Mutating a nanobody against a Labrenzia Tox-MPTase3 domain

A tyrosine just short of the target's C-terminus is the landmark of this site, offering a binder both an aromatic ring and accessible backbone. The target is a Tox-MPTase3 domain-containing protein from an unclassified Labrenzia, and the sequence may be just one domain of it. The binder is a 122-residue nanobody. All structures and binding outcomes here came from computation, and none was measured.

Target: MSVRRRKIPLPDDTKHFQAHGGIFFERFDVMKISGRLERHFPNLAYWVQRELPEIRGNDRIFNAFKKYSQLSHMQAINALTINNLAPEINFRTMKAYGQYRPALKCNRDKVFLSRSFCREFDGLDPDYRVSKAYDLIMRATLLHEMVHWGDYIVDGTTQPNATVIDPATGKVLHNRDVGFQFEVEAFYGIYTTKYL

Starting nanobody: QVQLQESGGGLVQAGGSLRLSCAASGNTFNIFLMGWYRQAPGKEREFVASIFSSGLTAYADSVKGRFTISRDNAKNTVYLQMNSLKPEDTAVYYCAVFQAGFGGTGGVDEYWGQGTQVTVSS

This is the structural model for those sequences.
Amino acid sequence: MSVRRRKIPLPDDTKHFQAHGGIFFERFDVMKISGRLERHFPNLAYWVQRELPEIRGNDRIFNAFKKYSQLSHMQAINALTINNLAPEINFRTMKAYGQYRPALKCNRDKVFLSRSFCREFDGLDPDYRVSKAYDLIMRATLLHEMVHWGDYIVDGTTQPNATVIDPATGKVLHNRDVGFQFEVEAFYGIYTTKYL
Amino acid sequence: QVQLQESGGGLVQAGGSLRLSCAASGNTFNIFLMGWYRQAPGKEREFVASIFSSGLTAYADSVKGRFTISRDNAKNTVYLQMNSLKPEDTAVYYCAVFQAGFGGTGGVDEYWGQGTQVTVSS
């Protein structure tokens, strides 16, 4: 009996792969959840693993994601699949909640979350986190940056900024990038932790 | 599921006041925003006022200084005190609550009241 090996325990010699959904060649490509994120913020990494694929089943969010990222249906599915497909999700020190910066070629398939926001999220009790809508803000932040990634990767340019009306506050917000346009459509507003 | 019960609309002369109420019942866990929107005939629905779970409030410029939103957390009820009413305030007023989605939905669930008519005569 050849065992081996679809449900191989994650031995170092084979298929770290079921936990990440990848095969060996995908480990030479961009990893979706960076090892750095997983080591520093394991609860957040687990949350991303569980929650990101679920976006594909939410029509409002998924349709807005495709619209504003300009990704084809299949590209959008792949972007929300946890295996070794782009974009990679990582973190860095910054004031904003998230960032996509394709100016450096090595970062064109990476999106970054704020280190301080990641630390705050990772340290919260899950029931408290949900009750204060932290999951909503983290989801909106991550998808905002993935929208920028998709918008750039499709044709090498970015869609123009626009004026949006935030339905949650009624504020007219000028000069808002495609990520904020996405948030307004997908989540009925632009939310930060100060509102919680 | 969240159910909304609105009340307090009616006919009032310009310069008068009305107080709208909206009680939320059912599964009210994780409601992070309650608010009021209005729609006049032939126009799109527009934001009036909102109040977040933190207590922060927002108002449309057209109502700022005249309308006050508040909430009673014990009753899961949001109120809109409307003073110095103008004919331009005539509309159907809708209560809305926004709830952070559970588990696999991952988004925002919105619930809307049936609307209450406010008519301001000149």

Numbering runs sequentially along each chain, with no antibody scheme. In the starting model, the nanobody's CDR2 met that tyrosine, target Y195, along with the target's P167–G170 stretch. CDR1 lay against target V130, S131, L136 and Y191, while CDR3 reached target N58, R139, F187 and Y188. Each round mutated the best design so far, which I call the template, and was compared with it.

1. G104→R made predicted binding much weaker. Nanobody G104, in CDR3, had only grazed target E54. An arginine near a glutamate could form a salt bridge, but this variant had no reliable pose, so no new contacts could be read. Replacing a glycine also restricts a loop's backbone, although nothing here established that as the cause. The starting design remained the template.

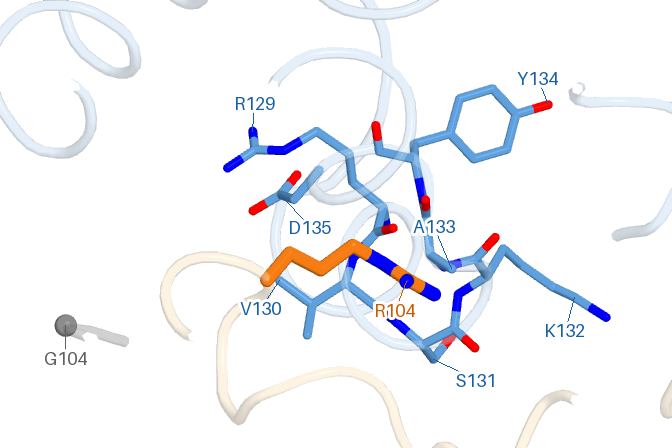
G104→R overlaid on the template's pose near target V130, S131 and K132, with the old side chain gray, the new one orange and target residues blue. Each close-up shows one of several predicted models, with close polar atoms joined by dashes; only those that persist from model to model count as bonds in the text.

2. F52→M was predicted to destabilize the complex severely, and was dropped. The CDR2 phenylalanine had packed against target T169, Y191 and Y195, and with methionine the model could not settle on a binding mode. Methionine is hydrophobic too, but it is flexible and has no flat face, which suggests that these tyrosines call for more than a greasy neighbour.

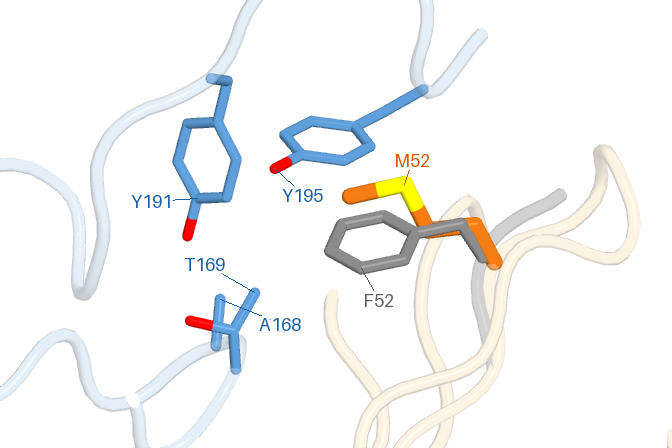
F52→M overlaid on the template's pose beside target T169, Y191 and Y195.

3. With F32→W + A58→I, the modelled interface deteriorated sharply. F32 in CDR1 had rested on target L136 and Y191, and A58 in CDR2 on target T169. Both replacements are larger, so crowding is a reasonable guess. However, the variant yielded no trustworthy pose, and the blame could not be divided between the mutations. Neither was kept.

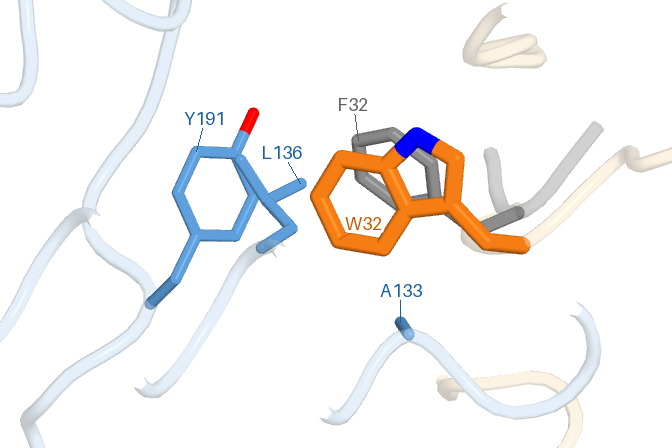
F32→W, with target A133, L136 and Y191.

4. E110→W gave far weaker predicted binding and was discarded. This CDR3 glutamate had both hydrogen-bonded to target Y188 and packed against it. Tryptophan can stack on a tyrosine in principle, but no dependable complex emerged. It removes a charge and adds a bulky double ring, and either change may have been hard to accommodate.

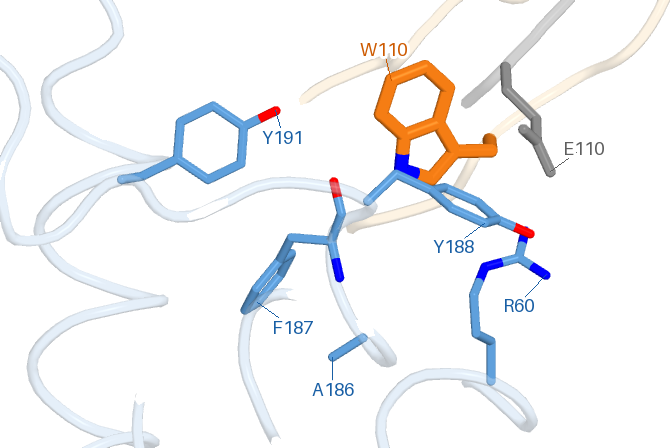
E110→W, with target F187, Y188 and Y191.

5. G106→E was predicted to be strongly destabilizing, leaving the template unchanged. G106 in CDR3 had hydrogen-bonded to target R139 through its backbone, and the glutamate variant could not be placed with confidence. A complementary charge looks attractive beside an arginine, but a backbone bond needs a close approach. I infer that glycine's small size or flexibility allowed that approach.

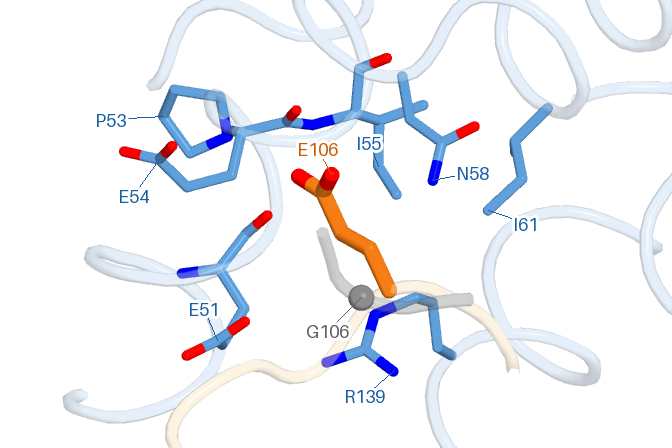
G106→E overlaid on the template's pose near target E54, N58 and R139.

6. After S50→Q + F98→Y, predicted binding was much weaker, so the pair was set aside. S50 in CDR2 had hydrogen-bonded to the backbone of target A168, and F98 in CDR3 had packed on target Y188. Glutamine is considerably longer than serine, while tyrosine adds only a hydroxyl to phenylalanine. With no convincing pose to inspect, this round alone could not show which mattered.

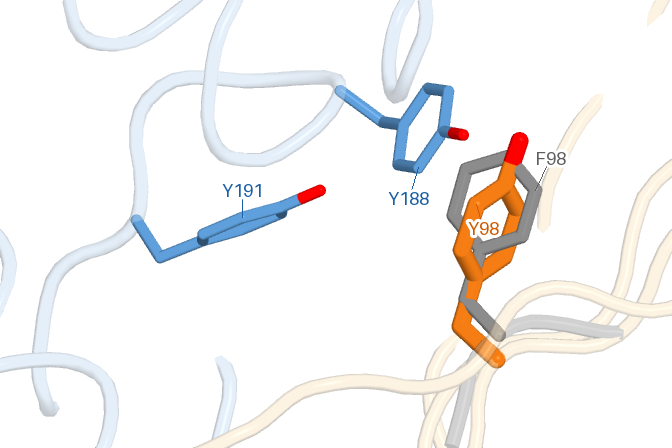
F98→Y overlaid on the template's pose, with target Y188 and Y191.

7. G104→R + T105→N made predicted binding stronger, and this became the template. Previously, T105 had made a backbone hydrogen bond to target N58, while G104 only brushed target E54. Now R104 supplied the backbone bond to N58, and N105 made only slight contact with that residue. The same arginine had fared very badly alone in round 1, so the asparagine made the difference in this context. Asparagine tolerates backbone angles that β-branched threonine disfavors, and it may have let CDR3 rearrange around R104. T105→N was never tried alone, so its independent value is unknown.

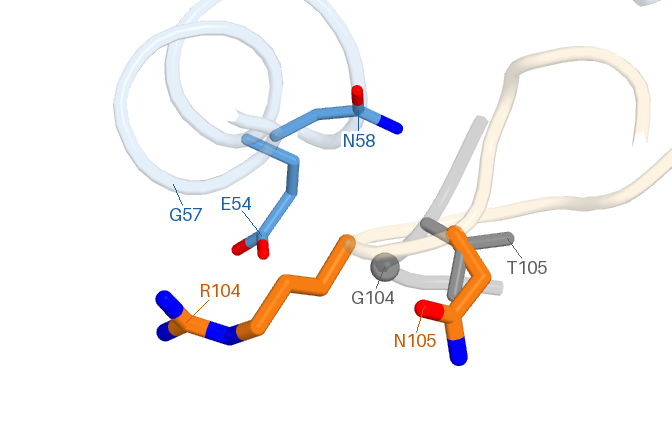
G104→R + T105→N, with target E54, G57 and N58.

8. F98→Y, now by itself, was predicted to stabilize the complex and was carried into the template. Y98 packed on target Y188 just as the phenylalanine had, while nanobody E110 lost its hydrogen bond to Y188. Those contacts do not explain the gain, though they show that the E110 bond was dispensable in this model. The result also makes S50→Q the likelier culprit in round 6, with the caveat that CDR3 had changed in between.

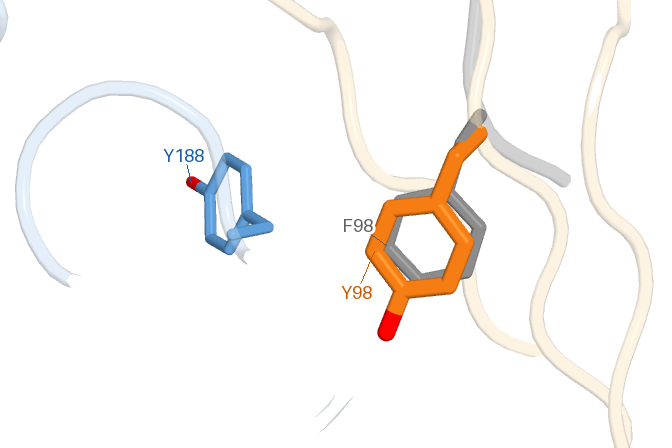
F98→Y beside target Y188.

9. The modelled interface deteriorated badly with F52→D, which was not kept. The ring that had lain against target T169, Y191 and Y195 gave way to a short carboxylate, and no credible pose remained. Burying a charge among tyrosine rings is costly. Since uncharged methionine had also done poorly, though, losing the ring is the simpler explanation.

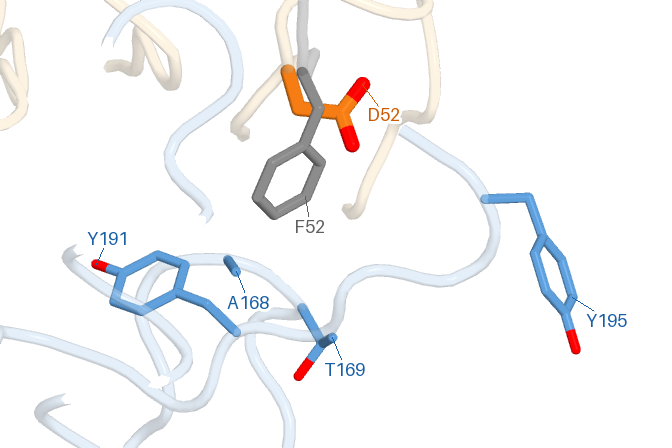
F52→D, with target T169, Y191 and Y195.

10. A58→V + A100→G left predicted binding weaker, and the template stood. V58 still packed on target T169. In CDR3, A100 had lightly touched target A133 and L136, whereas glycine kept no steady contact. Elsewhere, nanobody F52 lost its packing on T169, and nanobody S54 lost both its hydrogen bond to the target K194 backbone and its packing on Y195. The larger valine may have nudged CDR2 out of place, which would fit round 3, but neither round isolated position 58.

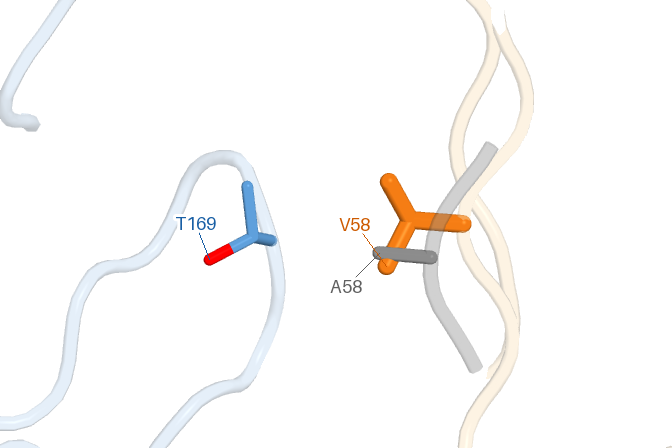
A58→V beside target T169.

11. V108→A was predicted to destabilize the complex greatly and was rejected. This CDR3 valine had packed against target L136, F187 and Y188, and the alanine variant had no well-defined pose. Removing the valine's methyl groups probably left that hydrophobic patch underfilled. Because the mutation stood alone, the loss can be assigned to this position.

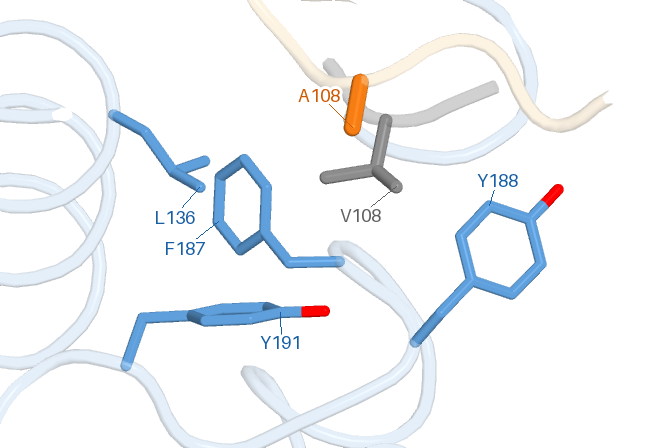
V108→A, with target L136, F187 and Y188.

12. For A100→N + F102→G, predicted binding was far weaker, and neither mutation went forward. In the template's CDR3, A100 skimmed target A133 and L136, and F102 packed on target V130. The variant gave no reliable arrangement. It put a polar amide beside nonpolar residues, removed an aromatic ring and probably loosened the loop, but these effects could not be separated.

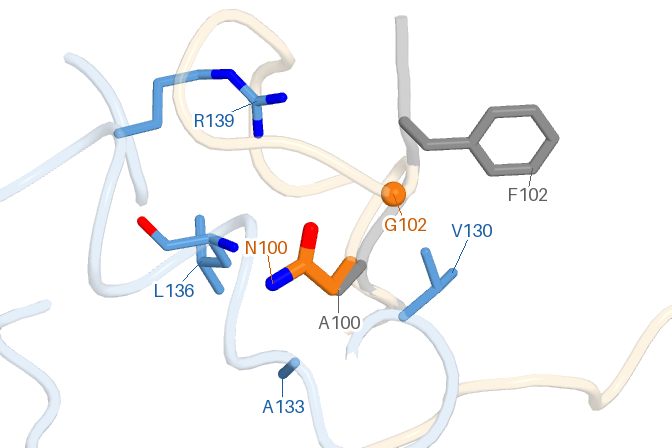
A100→N + F102→G overlaid on the template's pose near target V130, A133 and L136.

13. F52→Q + F102→S caused a large deterioration of the modelled interface and was dropped. Where F52 had packed on target T169, Y191 and Y195, Q52 only brushed A168 and Y195. S102 likewise kept only a faint touch on target V130. Nanobody S54 lost its hydrogen bond to the target K194 backbone and its packing on Y195 and L196, and new packing of nanobody Y98 on target P167 did not compensate. This fits the idea that F52 seats CDR2 against the target's tail, although F102→S may have contributed.

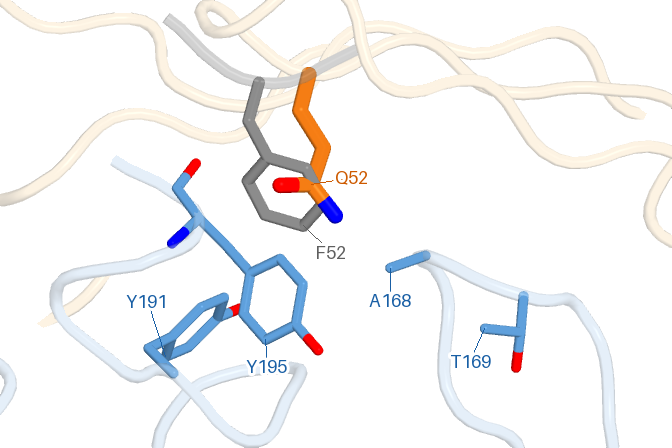
F52→Q, with target A168, T169, Y191 and Y195.

14. L56→Q left predicted binding about the same, so the template kept its leucine. Glutamine at this CDR2 position packed on target Y195 as leucine had, presumably using its methylene groups. The hydrogen bond from nanobody S54 to the target K194 backbone disappeared, as did the packing of nanobody F102 on target V130. Neither contact therefore seems essential to the prediction.

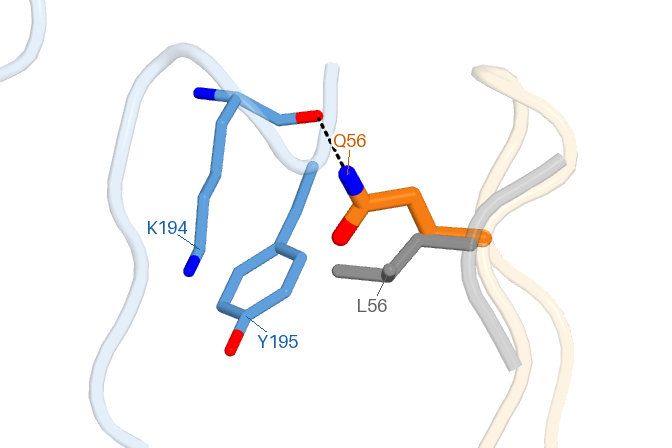
L56→Q, with target K194 and Y195.

15. F52→V made predicted binding much weaker and was not adopted. The model found no confident placement once the ring against target T169, Y191 and Y195 was gone. Valine is hydrophobic but probably too short to span those residues. Together with methionine, aspartate and glutamine, it points to a need for a broad aromatic face, though no other aromatic was tried.

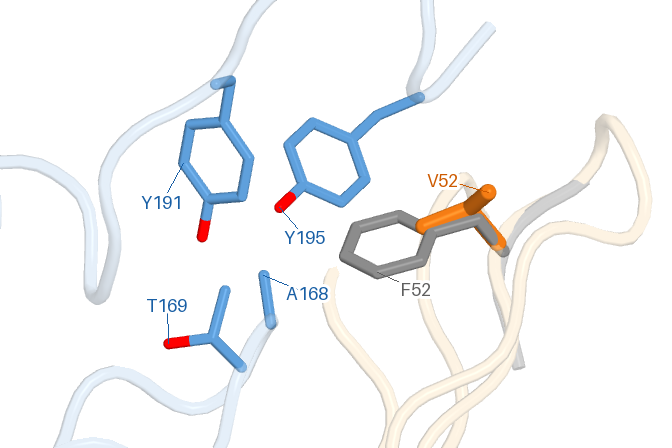
F52→V, with target T169, Y191 and Y195.

The best design was the template from round 8, carrying F98→Y + G104→R + T105→N. Its predicted binding was much stronger than the starting design's, although confidence in the modelled interface was only moderate. In its final model, nanobody R104 formed a salt bridge with target E54.

Final nanobody: QVQLQESGGGLVQAGGSLRLSCAASGNTFNIFLMGWYRQAPGKEREFVASIFSSGLTAYADSVKGRFTISRDNAKNTVYLQMNSLKPEDTAVYYCAVYQAGFGRNGGVDEYWGQGTQVTVSS

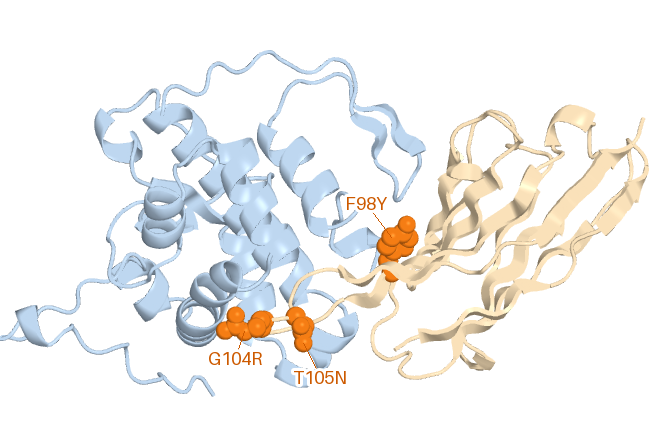
The whole final complex, with the target pale blue, the nanobody pale orange and the side chains that differ from the start as orange spheres.

For this target, the predictions favor two nonpolar anchors on the binder: phenylalanine at 52 against target T169, Y191 and Y195, and valine at 108 against target L136, F187 and Y188. In CDR3 they also favor tyrosine at 98 beside target Y188, glycine at 106 by target R139, and arginine at 104 near target E54 when paired with asparagine at 105. Binder position 56 accepted either leucine or glutamine.

The predictions argue against removing the ring at 52, shrinking 108, or introducing glutamate at 106, tryptophan at 110 or arginine at 104 alone. With less certainty, since the evidence came from paired mutations, they favor keeping the binder's F32, F102 and A100, and leaving S50 and A58 small where they meet target A168 and T169.